User: The target is a bacterial response regulatory domain-containing protein: MKSILIVEDDSFLSDMYQTKFLSAGYDVRVADDGEQCLQALKDGFRPDVMLLDVVMPRMDGIELLAAVKKDDNFKNIPVILLTNLGQESDIKRGMEMGAVDYLVKAHFTPSEVARKVEEIMKTRG

The starting antibody Fv, numbered sequentially along its heavy (H:) and light (L:) chains, is: VH: QVQLQQSGAELMNPGASVKISCKSTGYNSIFYKVEWVKQRPGHGLEWMGEILLYVGLVNHNEKFKGKAIFTADASSNTAYMELSSLTSEDSAVYYCARDAKKKKEYKEYWGQGTLVTVSA VL: DVLMTQTPLSLPVSLGDQASISCRSSQTFLGYRANIALEWYLQKPGQSPKLLIYKVSERVSGVPDRVSGSGSGTDFTLKISRVEAEDLGVYYCFQYQGSNATFGGGTKLEIK

Modelled complex:
């Protein structure tokens, strides 16, 4: 069973992603912010992939990515950024910091996001 | 209950250095940022920078780069700010602050402030 | 660097008046960043600052409904519909964009 950690502060959107990944057979954990995310990892949850929304208050997804990649225990977890239109500079920074890919929310339904995550993870083996 | 306890007031000579502590109690996480804010008498608030306790990741206001150094000891839930080469311009109250999410609500906690007085 | 300009610097009122405080940023926040970047604080004499509003318009728990925030782009406003004594003090707007954060210069809300 594959596992995913979804980091998203909008509870309506995170519920939709959780539903789609559960239906796809994932073990799903949702974090509302960076603190919850880091706590879940510290508590021993080791996702096969993280889906990380960039737009979040106070500790945005780029800062959270930096924290994950700086920790020797977590830096190898694949991170896919979930972004909005107009975030090209954030995407560039995130990819330079070691995100494995990004998805622009306006281009995909939650079902299509789940399928794209599957495709990205297949090419990484 | 969460509390931020800052170290006590400091009376300093010009050219000296001072290190201010900010200890968080009543919360079992180290996965938060501590922000530092300066307020000179009769002036507004100035954001100095922040540190993420967990990994020691620092963001500076460029104005304070070289003046203030931020460090943390995650094992004791304590953040530190060191001010160097003190002048009268550094006489101020210095606050630490952090935020925490409780359910759907944001809360922000502030230390009581640390008065630093640099003698003329 | 983002500069935050508050007006007025001093706002004398009578209790029960409406108060309005303006904050202008030197940079346009793109829509989603405006929704997460702008906060309002109140500092009373001898006290630490207290967060009132985050994400432009979201009230912190315990902040009364008479206090509201609004705005977009470069222009943001804090309104108090009926000023009470507990509302007096200095108000600051604050923006945060990752590694850059700035307070406005402050607006003192005081009795005429």
């Amino acid at each position: 069973m594959k596992s995913i950690l979804i980091v998203e502060d909008d509870s309506f959107l995170s519920d939709m992603y959780q539903t789609k990944f559960l239906s796809a057979g994932y073990d799903v954990r949702v974090a509302d912010d960076g603190e919850q995310c880091l706590q879940a990892l510290k508590d021993g949850f080791r996702p096969d992939v993280m889906l990380l929304d960039v737009v979040m208050p106070r500790m945005d997804g780029i800062e959270l990515l930096a924290a994950v990649k700086k920790d020797d225990n977590f830096k190898n977890i694949p991170v896919i950024l979930l972004t909005n239109l107009g975030q090209e500079s954030d995407i560039k920074r995130g990819m330079e910091m070691g995100a494995v890919d990004y998805l622009v929310k306006a281009h995909f339904t939650p079902s299509e996001v789940a399928r794209k995550v599957e495709e990205i993870m297949k090419t990484r083996g | 209950q969460v509390q931020l306890q800052q170290s006590g007031a400091e009376l300093m000579n010009p050219g000296a250095s001072v290190k201010i502590s900010c200890k968080s109690t009543g919360y079992n996480s180290i996965f938060y940022k501590v922000e530092w804010v300066k307020q000179r008498p009769g002036h507004g608030l100035e954001w100095m920078g922040e540190i993420l306790l967990y990994v020691g990741l620092v963001n500076h206001n460029e104005k304070f780069k070289g003046k203030a150094i931020f460090t943390a000891d995650a094992s004791s839930n304590t953040a530190y700010m060191e001010l160097s080469s003190l002048t009268s311009e550094d006489s101020a109250v210095y606050y630490c602050a952090r935020d925490a999410k409780k359910k759907k609500e944001y809360k922000e906690y502030w230390g009581q402030g640390t008065l630093v007085t640099v003698s003329a | 660097d983002v500069l935050m300009t508050q007006t007025p610097l001093s706002l004398p009122v009578s209790l029960g008046d409406q108060a309005s405080i303006s904050c202008r940023s030197s940079q346009t926040f793109l829509g989603y960043r405006a929704n997460i970047a702008l906060e309002w604080y109140l500092q009373k004499p001898g006290q630490s600052p207290k967060l009132l509003i985050y994400k432009v318009s979201e009230r912190v728990s315990g902040v009364p409904d008479r206090v509201s925030g609004s705005g977009s782009g470069t222009d943001f406003t804090l309104k108090i519909s009926r000023v009470e004594a507990e509302d007096l003090g200095v108000y600051y707007c604050f923006q945060y964009q990752g590694s850059n954060a700035t307070f406005g210069g402050g607006t003192k809300l005081e009795i005429k």

All structures and binding effects here are computed predictions, not experimental measurements.

What is your verdict on L:I36K in CDR-L1 with L:V60A in CDR-L2?

Expert: Unfavourable; predicted binding goes down. Neither the start nor this candidate can be placed reliably on the target, so contacts cannot explain why.

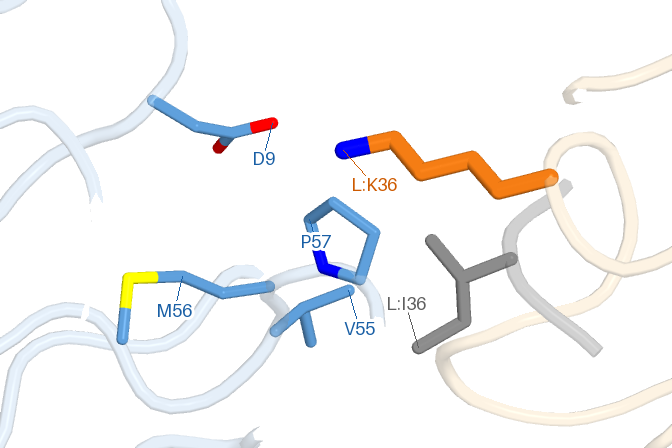
L:I36K near target D9, V55, M56 and P57, with the old side chain gray, the new one orange and target residues blue. In every panel, a dashed line is a polar contact in that particular model; the text counts only contacts that most of the models share.

User: Do H:K33Q in CDR-H1 and H:E108Q in CDR-H3 increase affinity?

Expert: No, they reduce predicted affinity. Two charged side chains become neutral amides, and the binding position stays uncertain.

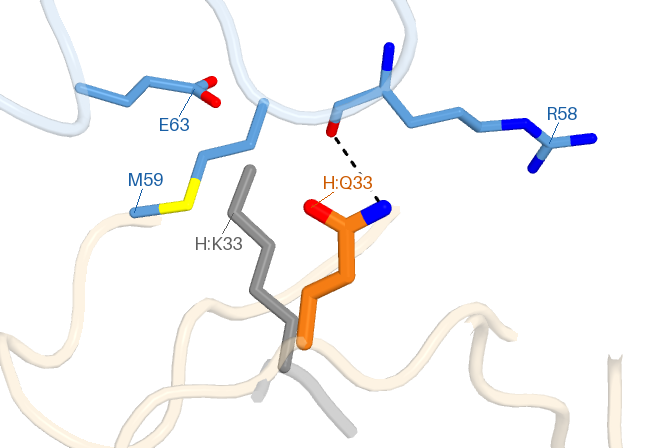
H:K33Q near target R58, M59 and E63.

User: Gain, loss or no change from H:D99P in CDR-H3 with L:S99G in CDR-L3?

Expert: A predicted loss. Both mutations alter backbone flexibility, but there is no dependable complex to interpret.

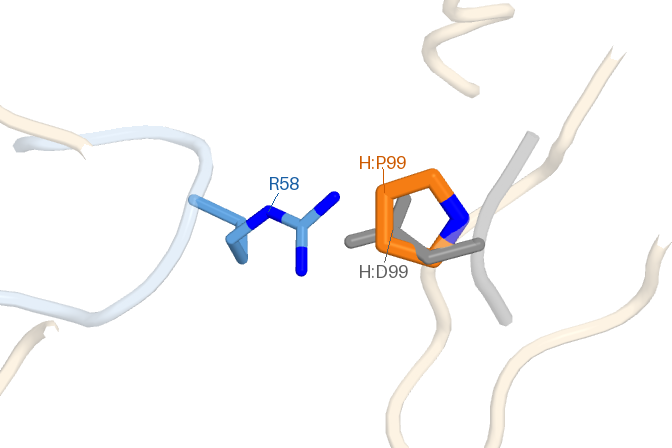
H:D99P near target R58.

User: Is binding enhanced by H:F31L in CDR-H1 with L:Y96V in CDR-L3?

Expert: No, modelled binding is diminished. Replacing two aromatic rings with smaller groups leaves the placement unresolved, and the start remains the best design so far.

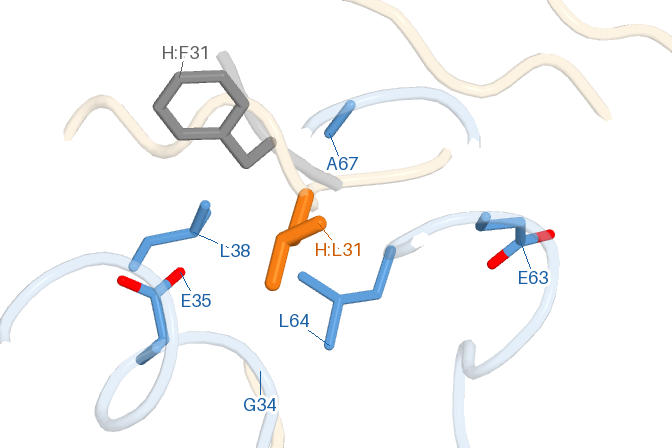
H:F31L near target E35, L38, E63 and A67, with the old binder overlaid on the new pose.

User: Claim: H:L53P in CDR-H2 with L:Y32N in CDR-L1 makes a better binder. Agree or disagree?

Expert: Agree, it is predicted to bind better, and both mutations carry forward. The antibody now has a credible pose, though neither new residue consistently touches the target. An effect on loop shape is possible, from either mutation or both.

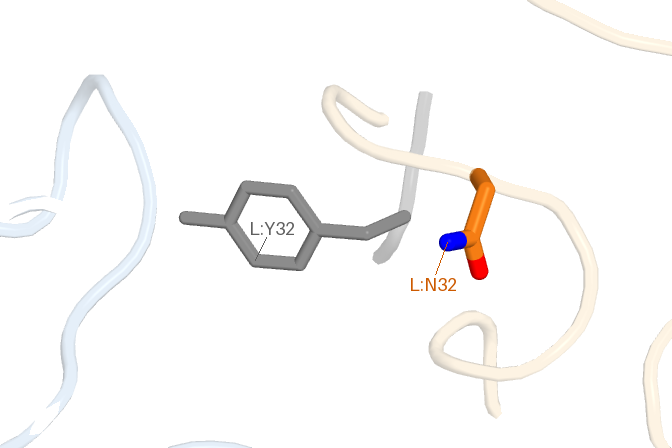
L:Y32N, with the old binder overlaid on the new pose and no target residue close enough to draw.

User: In that design, H:N59 in CDR-H2 grazes target E63, and L:Y96 grazes target R58 and E63. How do you judge H:N59T with L:Y96N?

Expert: Very unfavourable; predicted binding drops sharply and the pose becomes unreliable. These light contacts may matter more than they appear to.

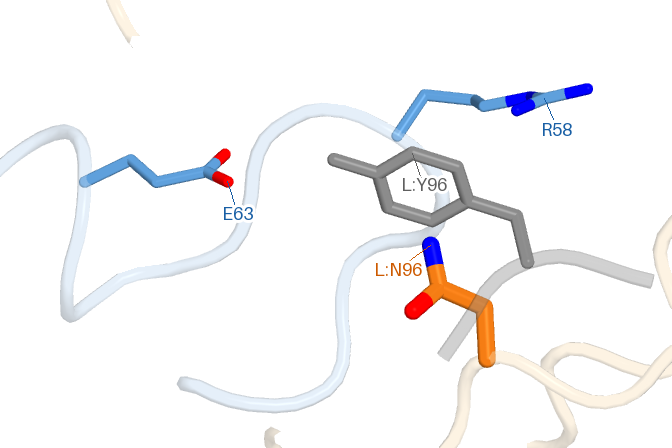
L:Y96N near target R58 and E63.

User: H:Y106 in CDR-H3 has no stable target contact, while L:F94 in CDR-L3 brushes target R58. Do H:Y106N and L:F94I improve affinity?

Expert: No, they greatly reduce expected affinity, leaving no clear placement. The rings might support the loops around them, since their target contacts explain little.

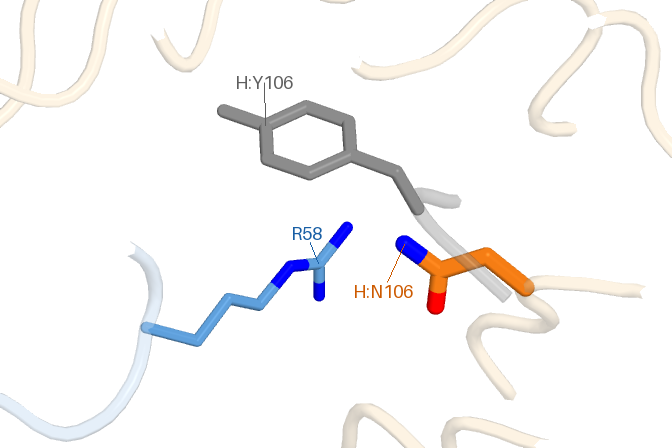
H:Y106N with target R58.

User: H:V55 in CDR-H2 rests against target A67 and K70, and its backbone hydrogen-bonds to K70. H:K102 in CDR-H3 has no regular target partner. Gain, loss or no change from H:V55D with H:K102H?

Expert: A large predicted loss, with no trustworthy pose. Aspartate may be too polar to replace valine against this target helix, though the histidine could contribute.

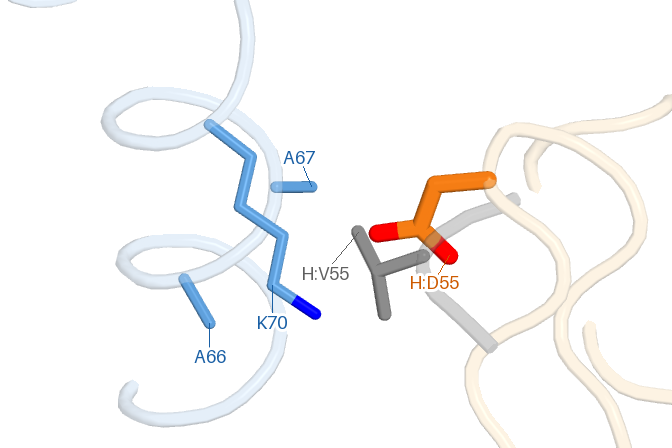
H:V55D near target A66, A67 and K70.

User: H:I30 in CDR-H1 just reaches target K42, and L:K55 in CDR-L2 lies against target P57. Does H:I30N with L:K55F enhance binding?

Expert: No, computed binding is much diminished, and the placement becomes doubtful. A rigid ring may fit poorly where the flexible, charged lysine sits, but that mutation is not tested alone.

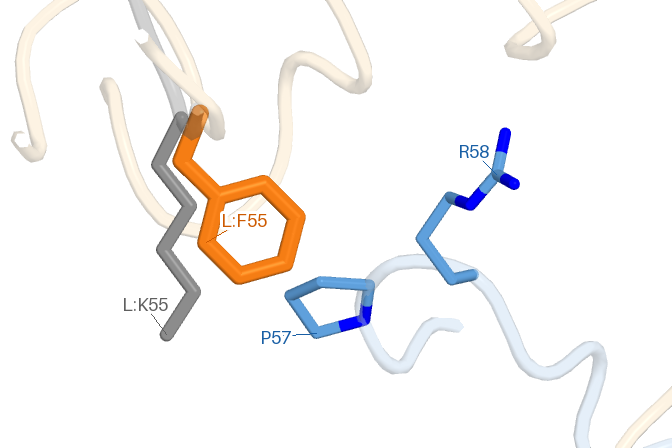
L:K55F near target P57 and R58, with the candidate overlaid on the earlier pose.

User: H:I30D changes that same neighbour of target K42, while L:G98A changes a CDR-L3 glycine that skims target D60. Claim: this candidate beats the best design so far. Agree or disagree?

Expert: Disagree; it is predicted to bind far worse, with no settled pose. Both polar replacements of H:I30 accompany large losses, hinting that its hydrophobicity matters, although each comes with another mutation.

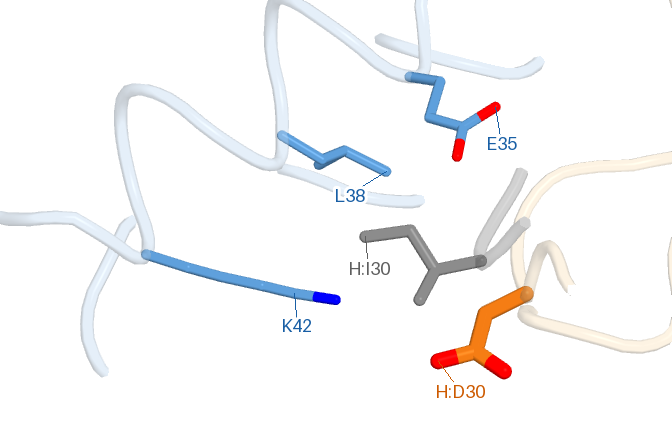
H:I30D near target E35, L38 and K42.

User: H:V55W enlarges the valine beside target A67 and K70, and H:K101S shortens a CDR-H3 lysine that brushes target D33 and E35. Your verdict?

Expert: Strongly unfavourable; modelled binding falls and the pose is no longer dependable. Taken with H:V55D, this suggests a preference for a small hydrophobic residue. Removing a positive charge near target acids could also hurt.

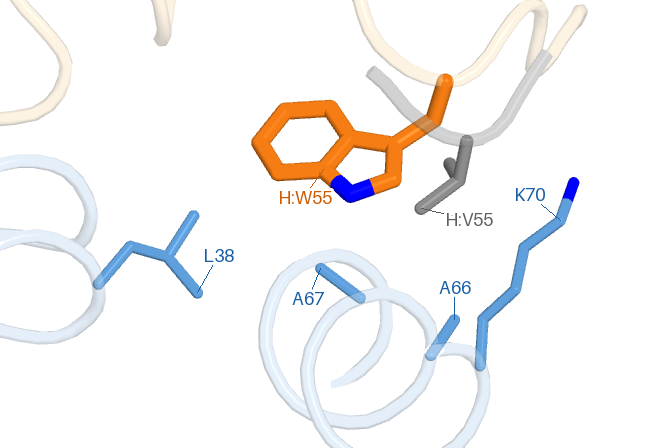
H:V55W near target L38, A66, A67 and K70, with the candidate overlaid on the earlier pose.

User: L:K55 contacts target P57, and L:Y96 lightly touches target R58 and E63. Does L:K55Y with L:Y96Q raise affinity?

Expert: No, predicted affinity falls steeply, without a convincing placement. This echoes the earlier losses on adding a ring at L:K55 or removing one at L:Y96, but isolates neither.

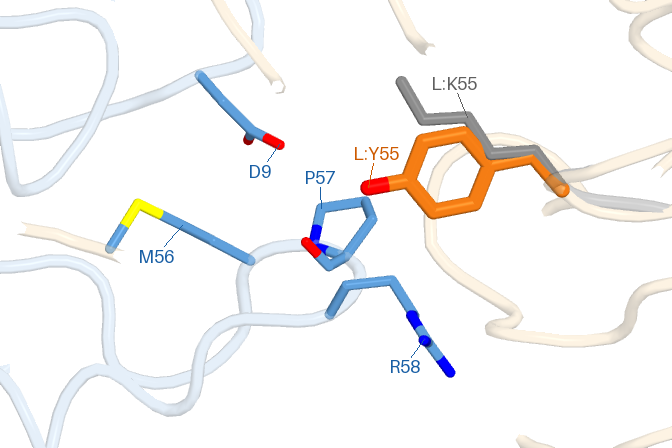
L:K55Y near target D9, M56, P57 and R58, with the candidate overlaid on the earlier pose.

User: H:D99 packs against target R58 and forms a salt bridge with it. L:G31 in CDR-L1 makes no lasting target contact. Gain, loss or no change from H:D99Y with L:G31E?

Expert: A large predicted gain, and both are kept. H:Y99 gives up the salt bridge but still lies against target R58, while L:E31 has no consistent contact. An aromatic ring may suit arginine's flat, charged group, though the glutamate could help indirectly.

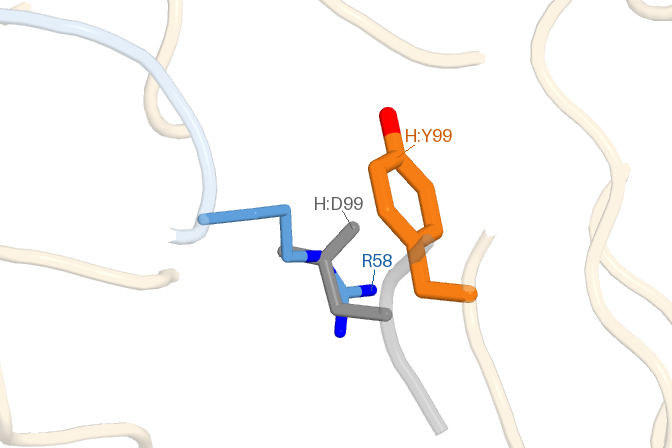
H:D99Y near target R58.

User: Now H:S29 in CDR-H1 grazes target E35 and Q39, and H:N59 hydrogen-bonds to target E63. Is binding enhanced by H:S29L with H:N59H?

Expert: No, it is predicted to weaken. H:L29 has no steady partner, and H:H59 only brushes target E63. H:K101 gains packing with target D32 and backbone-mediated hydrogen bonds with D9 and D33, apparently too little to compensate. Both replacements of H:N59 accompany losses, so asparagine may fit best.

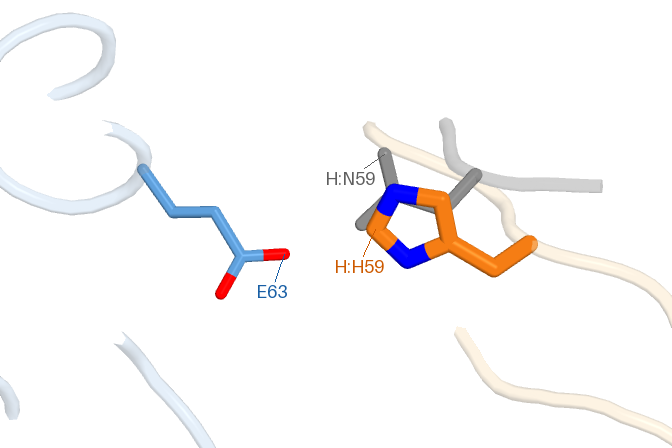
H:N59H near target E63.

User: H:Y32 in CDR-H1 makes slight contact with target E35, and L:V56 in CDR-L2 has no persistent contact. Claim: H:Y32V with L:V56A improves on the best design so far. Agree or disagree?

Expert: Agree, modelled binding is better, and both carry forward. H:V32 sits against target E35, while L:A56 stays uninvolved. Elsewhere, H:Y54 gains packing with target A67, and L:R33 gains a salt bridge with target D60. The smaller side chains may let the loops settle closer.

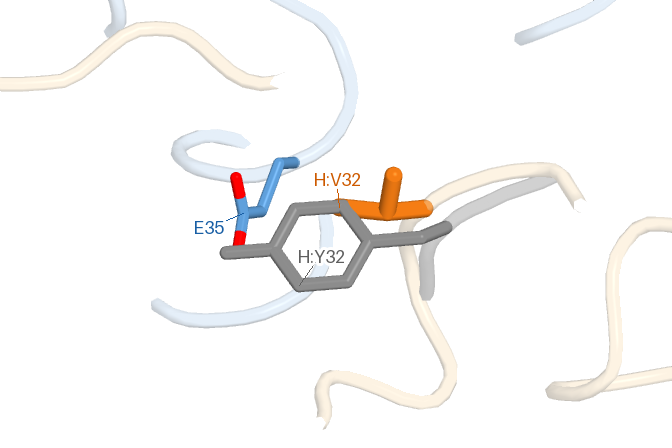
H:Y32V near target E35.

User: Alongside H:V32 on target E35, L:Y96 now packs against target P57 and R58 and hydrogen-bonds to the R58 backbone. What verdict would you give H:V32A with L:Y96W?

Expert: Unfavourable; expected binding goes down. H:A32 hardly reaches target E35, and L:W96 adds packing with target M56 but loses the hydrogen bond. Salt bridges from H:E35 to target R58 and from L:R33 to target D60 and D90 disappear. L:R33 instead pairs with target D9, close to the like charge of target K105. The larger ring may disturb this network, and alanine may be too short.

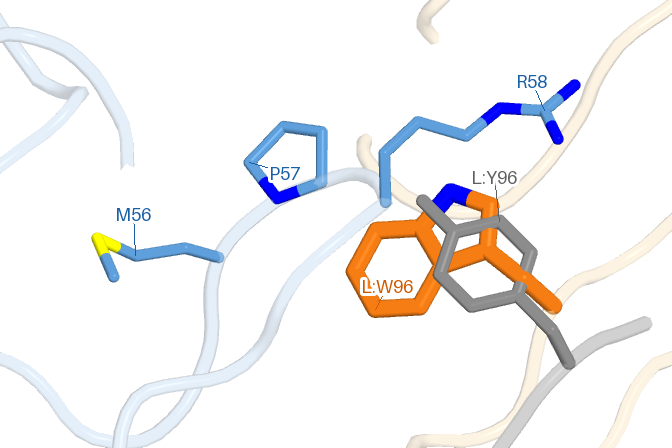
L:Y96W near target M56, P57 and R58.

User: Which design is best overall, and what does this target want from a binder?

Expert: The best carries H:Y32V, H:L53P, H:D99Y, L:G31E, L:Y32N and L:V56A, and is predicted to bind far better than the start, with a confidently modelled interface: VH: QVQLQQSGAELMNPGASVKISCKSTGYNSIFVKVEWVKQRPGHGLEWMGEILPYVGLVNHNEKFKGKAIFTADASSNTAYMELSSLTSEDSAVYYCARYAKKKKEYKEYWGQGTLVTVSA VL: DVLMTQTPLSLPVSLGDQASISCRSSQTFLENRANIALEWYLQKPGQSPKLLIYKASERVSGVPDRVSGSGSGTDFTLKISRVEAEDLGVYYCFQYQGSNATFGGGTKLEIK

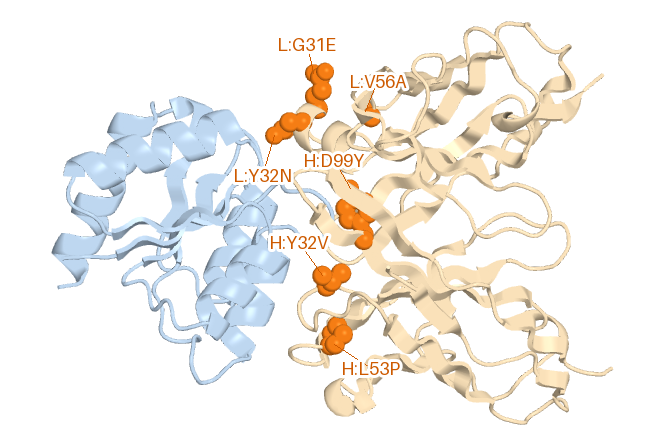
The whole complex, with the target pale blue, the binder pale orange and side chains that differ from the start as orange spheres.

The predictions favor surrounding target R58 with acids and tyrosines. H:E35 and L:E39 supply salt bridges, H:Y99 and L:Y96 supply packing, and L:Y41 and L:Y96 supply hydrogen bonds. Hydrophobic L:I36 covers target V55 through P57 in the same loop, and H:L52 meets target M59.

On the target's helices, they favor aromatic or aliphatic side chains: H:F31 and compact H:V32 around target E35, and H:Y54, H:V55 and H:L57 around target A66, A67 and K70.

The target's acids suit positive charges and hydrogen-bond donors. H:K33 and H:N59 meet target E63, H:Y27 and H:S29 meet E35, H:K101 meets D32, L:K55 meets D9, and L:R33 meets D60 and D90.

Because the mutations come in pairs, the cautions are tentative. The predictions argue against polar residues at H:I30, charge or bulk at H:V55, aromatic rings at L:K55, and replacing H:N59 or L:Y96.